Substitutions in a nanobody against a bacterial plasmid stabilization system protein

The target is a bacterial plasmid stabilization system protein: MREISFSSSFKRSFKKRIKGNVDLEAKFWQKVERFTADPFDQSLKTHKLSGKLDELWSFSVDYDARVLFYFTDEGNAVFVDIGSHDEVY

The starting nanobody, numbered sequentially along its chain, is: EVQLVESGGGLVQPGGSLTLSCAASGSLSGVVYSAWYRQAPGKKRELVAGILNDGLTSYADSVKGRFTISRDNAKNSVYLQMNSLRAEDTAVYYCAVLAREGGLRFHWGQGTLVTVSS

This is the structural model for those sequences.
Amino acid sequence: MREISFSSSFKRSFKKRIKGNVDLEAKFWQKVERFTADPFDQSLKTHKLSGKLDELWSFSVDYDARVLFYFTDEGNAVFVDIGSHDEVY
Amino acid sequence: EVQLVESGGGLVQPGGSLTLSCAASGSLSGVVYSAWYRQAPGKKRELVAGILNDGLTSYADSVKGRFTISRDNAKNSVYLQMNSLRAEDTAVYYCAVLAREGGLRFHWGQGTLVTVSS
């Protein structure tokens, strides 16, 4: 089964992001459940960024928030950031 | 295989308090997030309070300052202290736990009814 790890930077951004925003928090966990079933589920709007060295991807939590992540060689995922389009790109 | 069991619901007067408890009937490993949701008649289920495995808590605006979520990791239990209850808090309250057991997924309780009425 695919494992998900949260980096320190993700945890900091996530804690800031959900402060006072329970709706975003609820949506995030719903999307994580979808992600573990299929990282490319249509509702996630997953796409690869044009990053070079780290092969970063993003998926949508809601219209204002996306998660940045990468896949490990074992096929697991590491979440590295969450924020608005302007904050994470 | 693992079941979450809520308790502590009931009838209470406005301004009163209740403590909801949620315990796993077996072991849950890899708990990432625990939460209480509620569903009032005719409404969709809404997140009331959440707690991450490192202790960070969050609350819906409608309950801030009145409700407190906590978790006892040793007992695999999550709690919701509800103070200053109002009629609009009337709902079925559901415990939810996101854990890695059998893949990362939510485990849900059966719900416990809280009625706030004179």
């Amino acid at each position: 089964m695919r494992e998900i790890s949260f980096s320190s930077s993700f945890k900091r951004s996530f804690k800031k992001r959900i402060k006072g925003n329970v709706d975003l928090e609820a949506k995030f966990w719903q999307k994580v459940e979808r992600f573990t079933a299929d990282p490319f589920d249509q509702s996630l709007k997953t796409h690869k960024l044009s990053g070079k060295l780290d092969e970063l991807w993003s998926f949508s939590v809601d219209y204002d928030a996306r998660v940045l992540f990468y896949f490990t060689d074992e096929g697991n995922a590491v979440f590295v950031d969450i924020g608005s389009h302007d904050e994470v790109y | 295989e693992v079941q979450l069991v809520e308790s502590g619901g009931g009838l209470v007067q406005p301004g009163g308090s209740l403590t909801l408890s949620c315990a796993a009937s077996g072991s849950l490993s890899g708990v990432v997030y625990s939460a209480w949701y509620r569903q009032a008649p005719g409404k969709k289920r809404e997140l009331v309070a959440g707690i991450l495995n490192d202790g960070l808590t969050s609350y819906a605006d409608s309950v801030k300052g009145r409700f407190t979520i906590s978790r006892d990791n040793a007992k695999n239990s999550v709690y919701l202290q509800m103070n200053s209850l109002r009629a609009e808090d009337t709902a079925v309250y559901y415990c939810a736990v996101l854990a890695r057991e059998g893949g990362l997924r939510f485990h849900w309780g059966q719900g416990t009814l809280v009625t706030v009425s004179s």

All structures and effects on binding described here come from computation rather than experiment.

The first trial makes p.Asp54Ala and p.Ser58Tyr in the nanobody's CDR2 loop and p.Gly103Tyr in CDR3, and it ranks lower than the start. Originally, Asp54 forms a salt bridge with target Lys15, Ser58 hydrogen-bonds to target Glu25, and Gly103 grazes target Met1. The variant cannot be placed reliably on the target, so losing those polar contacts is only a possible explanation.

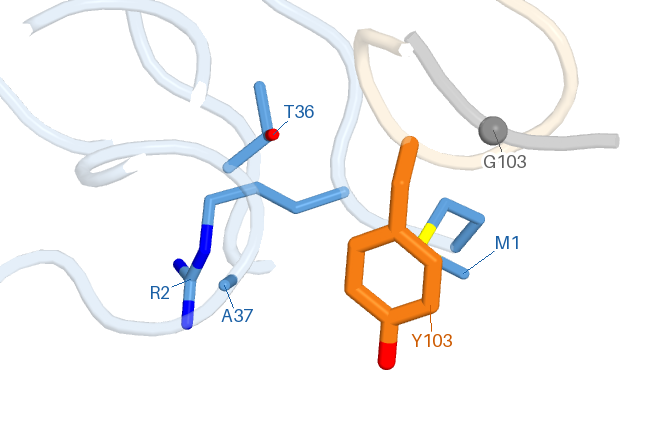
The p.Gly103Tyr variant is laid onto the earlier pose, with the old residue in gray, the new in orange, and target Met1, Arg2, Thr36 and Ala37 in blue. Throughout, dashed lines are the polar contacts of just the one model drawn; some don't hold up in repeat predictions, and the text doesn't count them.

The second trial, again from the start, combines p.Val31Ala, p.Leu52Met and p.Leu56Asp, and is predicted to diminish binding. Val31 in CDR1 has no stable contact, while in CDR2 Leu52 rests against target Phe14 and Trp29, and Leu56 against target Lys15. An aspartate might seem a natural partner for that lysine, but no dependable pose emerges to support the idea.

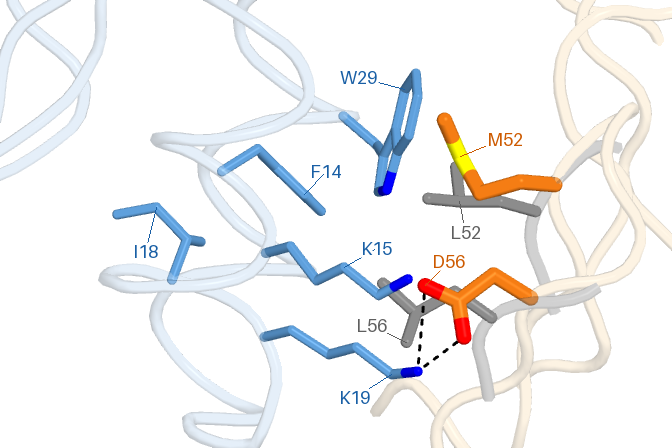
The substitutions p.Leu52Met and p.Leu56Asp appear with target Phe14, Lys15, Ile18, Lys19 and Trp29.

In the third trial, p.Val32Phe in CDR1 ranks higher and becomes the best design so far. The valine only brushes target Phe6, whereas the phenylalanine lies against target Phe6, Lys11 and Phe14. The larger ring probably fills space beside the target's aromatic residues, outweighing the loss of a hydrogen bond from binder Arg100 to the backbone of target Ile4.

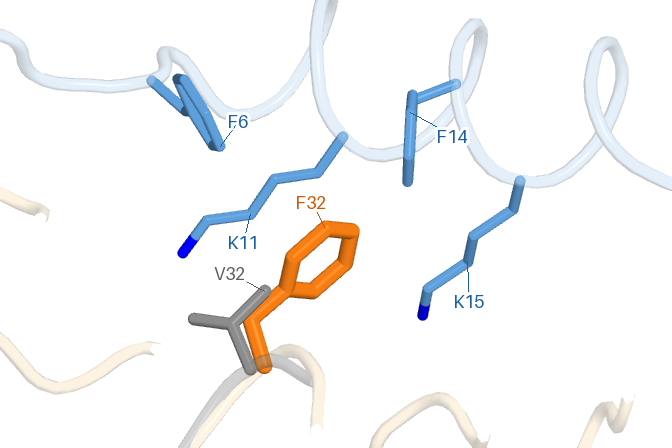
For p.Val32Phe, the old binder is laid onto the new pose beside target Phe6, Lys11, Phe14 and Lys15.

Adding p.Tyr33Arg and p.Leu56Asp to that design gives a variant that ranks far lower. Tyr33 in CDR1 hydrogen-bonds to target Glu25 and packs against both it and target Trp29, while Leu56 by now hardly reaches target Lys15. Arginine could in principle pair with the glutamate, but lacks tyrosine's aromatic ring. With no reliable pose, neither substitution can be singled out.

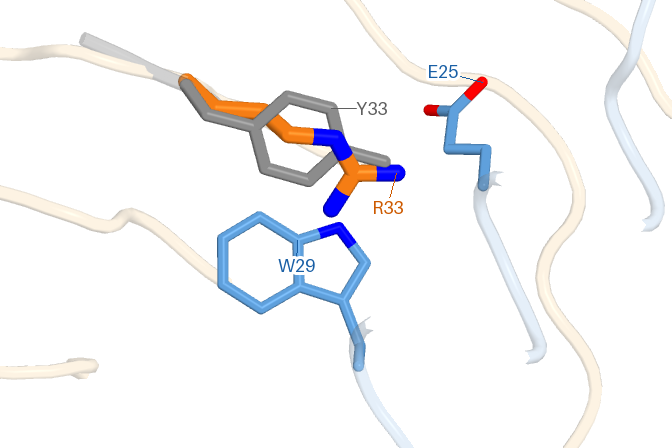
The p.Tyr33Arg variant is overlaid on the earlier pose, with target Glu25 and Trp29.

The fifth trial, p.Phe106Trp alone in CDR3, is predicted to diminish binding sharply. Phe106 sits against target Trp29, and with tryptophan in its place the nanobody finds no convincing position. Both side chains are aromatic, so the likely problem is the size or shape of the double ring.

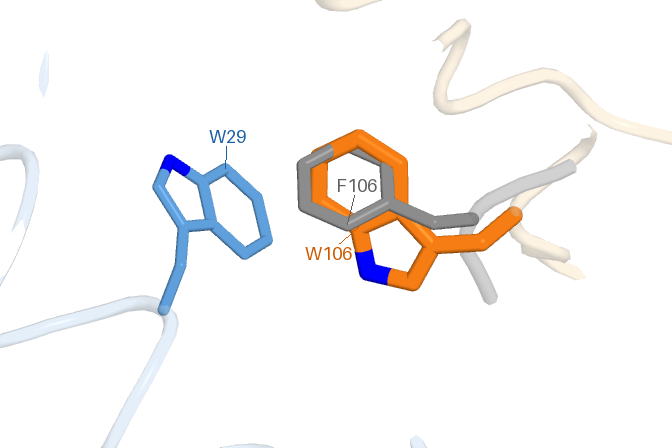
The p.Phe106Trp variant is placed on the earlier pose next to target Trp29.

The sixth trial tries p.Phe32Val, p.Arg105Phe and p.Phe106Trp together and also ranks far lower, with no trustworthy pose. It removes the ring that meets target Phe6, Lys11 and Phe14 and repeats the tryptophan, both already unfavorable separately. Binder Arg105 has no lasting contact, and the effect of replacing it is unknown.

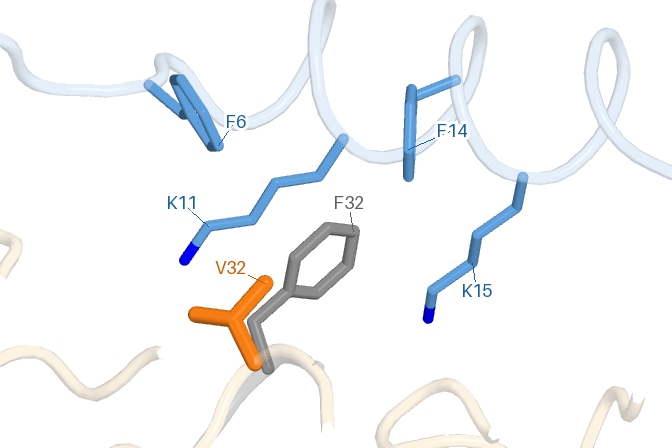
The p.Phe32Val variant is laid onto the earlier pose among target Phe6, Lys11, Phe14 and Lys15.

With p.Leu52Phe, p.Asp54Thr and p.Phe106Ile, the seventh trial ranks far lower than the best design so far. In that design, Leu52 touches target Phe14 and Lys15, Asp54 makes its salt bridge to the same lysine, and Phe106 meets target Trp29. Threonine cannot supply the charge, nor isoleucine the ring, but the variant's placement is too uncertain to show what matters.

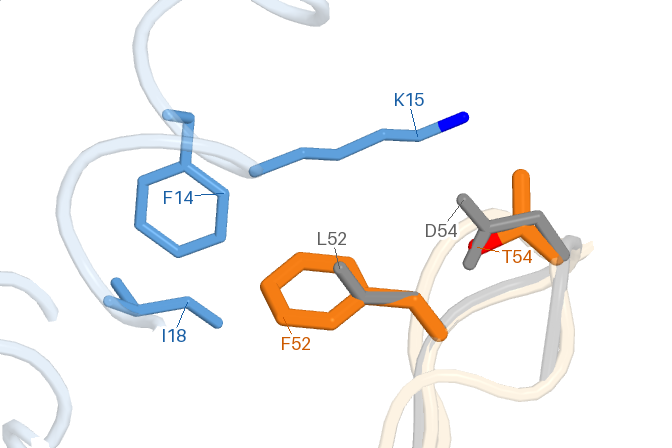
The variant with p.Leu52Phe and p.Asp54Thr is overlaid on the earlier pose, with target Phe14, Lys15 and Ile18.

The eighth trial pairs p.Phe32Ile with p.Gly102Arg and is predicted to diminish binding. Ile32 leans on target Trp29 in place of the phenylalanine's partners, and Arg102, at a CDR3 position previously without steady contact, just skims target Met1. Nearby, binder Leu104 trades target Phe6 for Thr36, and Arg100 regains its bond to the target backbone. Reduced coverage of Phe6 may contribute, but the contacts give no clear answer.

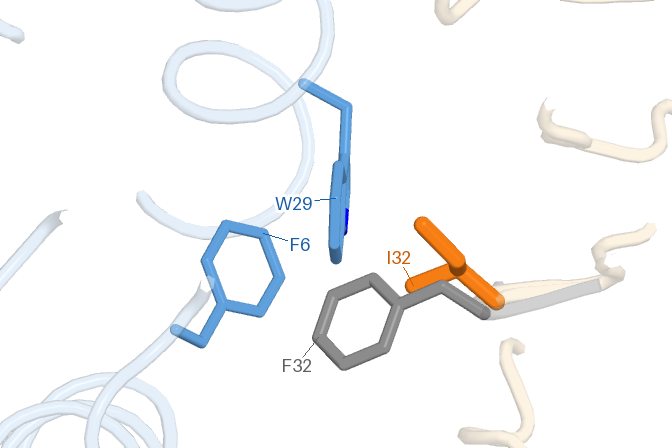
For p.Phe32Ile, the old binder is superimposed on the new pose, with target Phe6 and Trp29.

Taken alone in the ninth trial, p.Phe106Ile ranks lower. Isoleucine still contacts target Trp29, so merely reaching that residue is not enough. Together with the tryptophan result, this suggests that the site prefers a flat ring of phenylalanine's size.

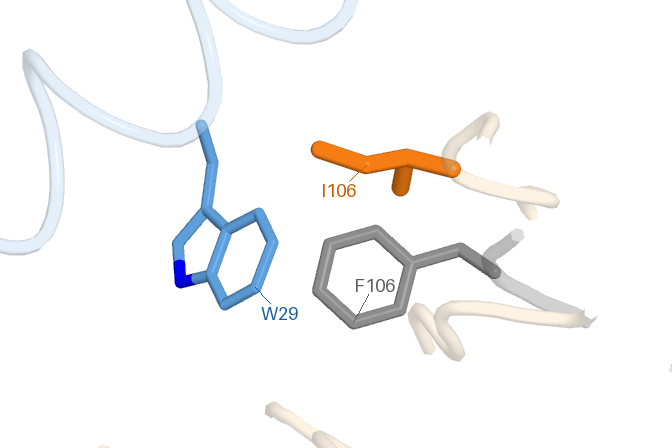
The substitution p.Phe106Ile is shown beside target Trp29.

The tenth trial combines p.Phe32Ile with p.Leu98Phe in CDR3 and is predicted to boost binding, so both are carried forward. The pose shifts. Ile32 again settles against target Trp29, and Phe98 extends the leucine's contact with Trp29 to target Val32 and Glu33 on the same helix. Binder Arg100 also gains a salt bridge to target Glu3. Since Ile32 was part of a lower-ranked design in the eighth trial, its companions seem to matter.

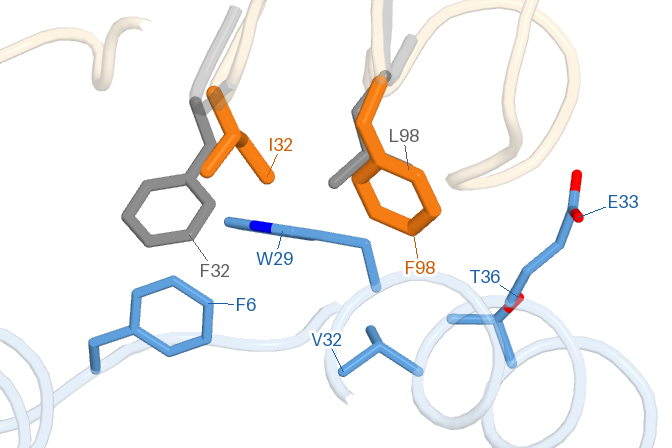
For p.Phe32Ile and p.Leu98Phe, the old binder is laid onto the new pose, with target Phe6, Trp29, Val32, Glu33 and Thr36.

Next come p.Leu52Phe, p.Gly55Glu and p.Leu104Thr, which together rank higher and give a new best design so far. Phe52 keeps the leucine's partners, target Phe14 and Trp29, and adds Phe6, Phe10 and Lys11. In CDR3, Thr104 gives up Leu104's packing and backbone hydrogen bond with target Thr36 but stays against target Glu3 and Ile4. It now hydrogen-bonds to Glu3 and the backbone of Ile4, and pairs backbone to backbone with target Arg2.

Glu55, like the glycine before it, has no steady contact, and the salt bridges from binder Asp54 and Arg100 disappear. Fuller aromatic packing and a small polar residue along the target's first strand plausibly outweigh those losses, though this trial cannot divide the credit.

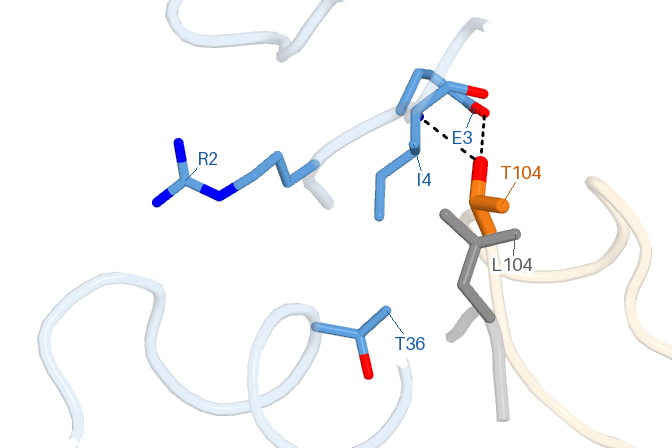
The substitution p.Leu104Thr is drawn with target Arg2, Glu3, Ile4 and Thr36.

The twelfth trial makes p.Ser29Phe, p.Thr57Ile, p.Phe98Leu and p.Glu101Ser, a set that is predicted to boost binding and is kept. Binder positions 29, 57 and 101 have no stable contact before or after. Returning to Leu98 retains target Trp29 but gives up Phe6, Val32 and Thr36, so the direct contacts do not explain the gain. Elsewhere, binder Tyr33 switches its hydrogen bond from target Glu25 to Trp29, while Arg100 packs against target Glu3 and the Gly103 backbone bonds to it. The loops may simply be settling more favorably.

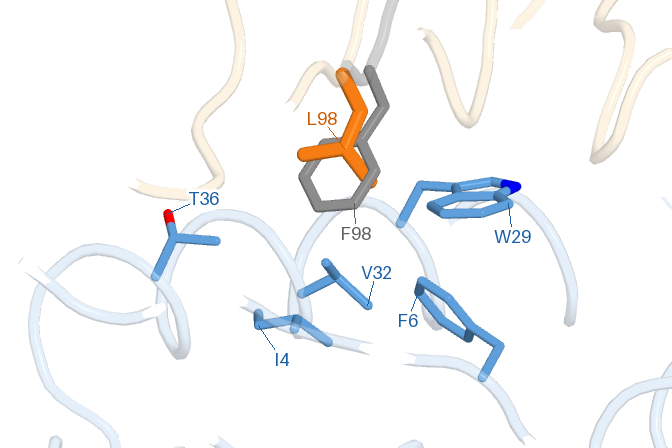
The substitution p.Phe98Leu appears among target Ile4, Phe6, Trp29, Val32 and Thr36.

Applying p.Phe52Met, p.Asn53Asp and p.Thr104Leu to that design makes it rank lower. Met52 no longer reaches target Phe10. Leu104 packs against target Glu3, Ile4 and Thr36 but makes none of the threonine's hydrogen bonds, and binder Arg100 and Gly103 lose theirs to the strand too. Asp53 turns a packing contact with target Lys11 into a salt bridge, and Arg100 forms one with target Glu3, yet these apparently do not compensate.

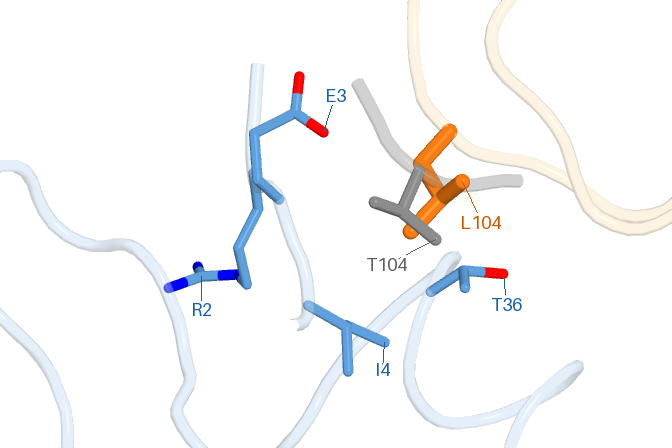
The substitution p.Thr104Leu is shown with target Arg2, Glu3, Ile4 and Thr36.

The fourteenth trial, with p.Ile32Met, p.Phe52Ile and p.Phe106Trp, is predicted to diminish binding greatly. Met32 extends beyond the isoleucine's current partner, target Phe6, to Ile4 and Ser5. However, Ile52 loses target Phe10, Trp106 loses target Val32, and Leu47 in the nanobody framework comes away from target Val22 and Glu25. The tryptophan is a reasonable suspect given the fifth trial, although it is not isolated here.

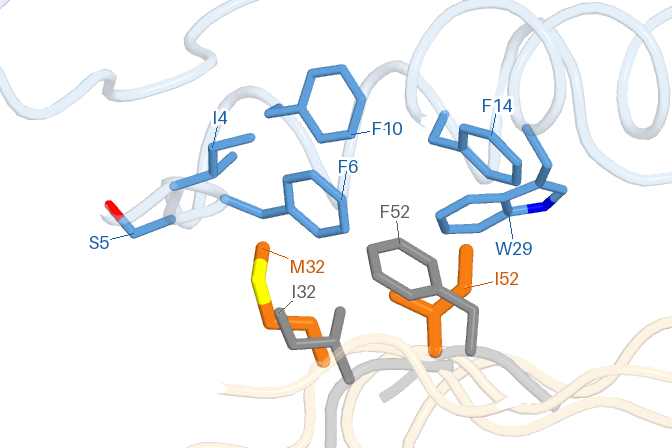
The substitutions p.Phe52Ile and p.Ile32Met are drawn with target Ile4, Ser5, Phe6, Phe10, Phe14 and Trp29.

A variant carrying p.Leu98Gln, p.Thr104Tyr and p.Phe106Asn, all in CDR3, ranks far lower. The pose moves, and although Gln98 still meets target Trp29, Asn106 keeps none of the phenylalanine's contacts with target Trp29, Val32 and Glu33. Tyr104 reaches toward that helix and retains the bond to the target's Ile4 backbone, but loses those to Arg2 and Glu3. Polar amides probably suit this largely hydrophobic surface poorly.

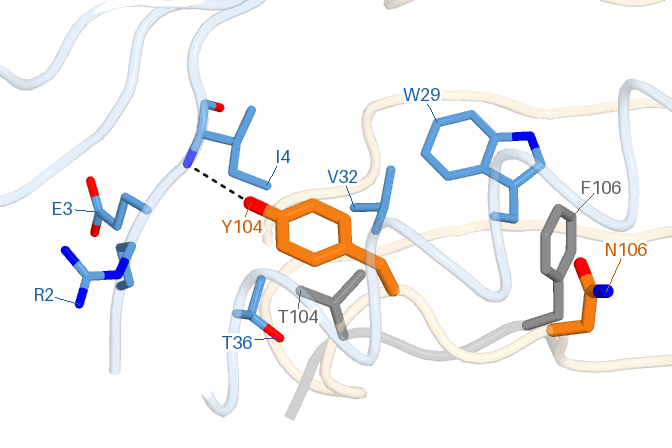
For p.Thr104Tyr and p.Phe106Asn, the old binder is laid onto the new pose, with target Arg2, Glu3, Ile4, Trp29, Val32 and Thr36.

The sixteenth trial introduces p.Phe52Trp, p.Leu56Ile and p.Leu98Met, and ranks lower. Trp52 keeps the phenylalanine's partners and adds target Lys11, and Met98 adds target Val32. Meanwhile Ile56 holds target Phe14 but loses Lys15, and binder Asn53 and Arg100 lose their packing against target Lys11 and Glu3, respectively. Extra bulk may displace neighbors, but these mixed changes leave the cause open.

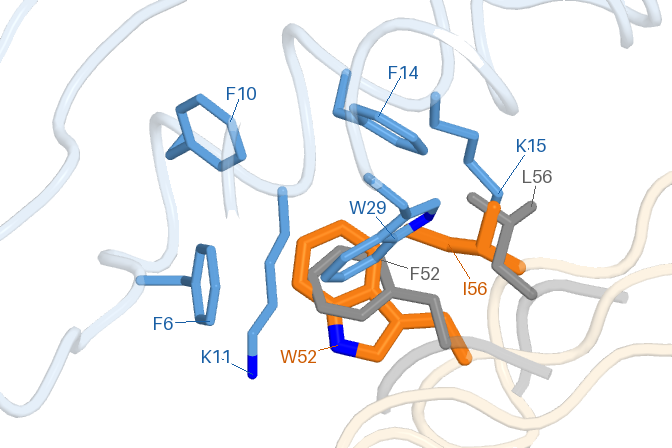
The substitutions p.Phe52Trp and p.Leu56Ile appear with target Phe6, Phe10, Lys11, Phe14, Lys15 and Trp29.

The best design overall comes from the twelfth trial. It ranks far higher than the start, has a confidently predicted interface, and carries p.Ser29Phe, p.Val32Ile, p.Leu52Phe, p.Gly55Glu, p.Thr57Ile, p.Glu101Ser and p.Leu104Thr.

Its sequence is: EVQLVESGGGLVQPGGSLTLSCAASGSLFGVIYSAWYRQAPGKKRELVAGIFNDELISYADSVKGRFTISRDNAKNSVYLQMNSLRAEDTAVYYCAVLARSGGTRFHWGQGTLVTVSS

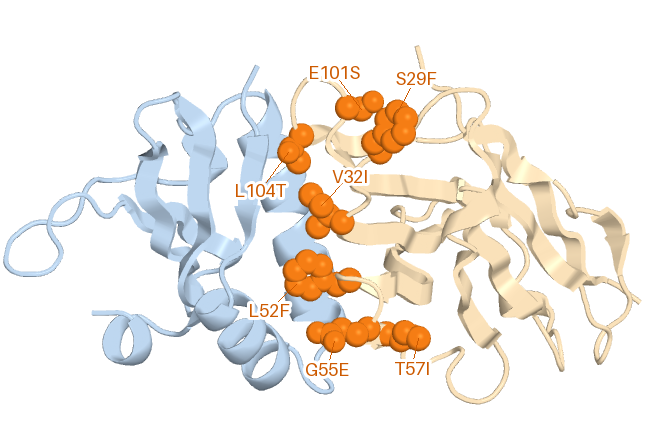
The whole final complex shows the target in pale blue and the binder in pale orange, with side chains that differ from the start as orange spheres.

Against this target, the predictions favor well-fitted hydrophobic side chains over the aromatic patch of Phe6, Phe10, Phe14 and Trp29. Phenylalanine at binder position 52 spans that patch, and its replacements by methionine, isoleucine or tryptophan all rank lower, though always alongside other substitutions. Binder position 32 favors phenylalanine over valine and accommodates isoleucine in the right company, while position 98 takes leucine or phenylalanine. The clearest preference is for binder Phe106 against target Trp29, where both tryptophan and isoleucine rank lower as single substitutions.

Around that core, the predictions favor hydrogen bonds from binder Arg100, Gly103 and a small, polar Thr104 to the target's Arg2 to Ile4 stretch. The best design also retains Tyr33 against target Trp29, Ser58 bonded to target Glu25, and Leu47 and Leu56 on the target's helices. The changes to avoid appear to be replacing Phe106, putting charged or amide side chains against target Trp29, and trading aromatic packing and strand hydrogen bonds for salt bridges, which the best design does without.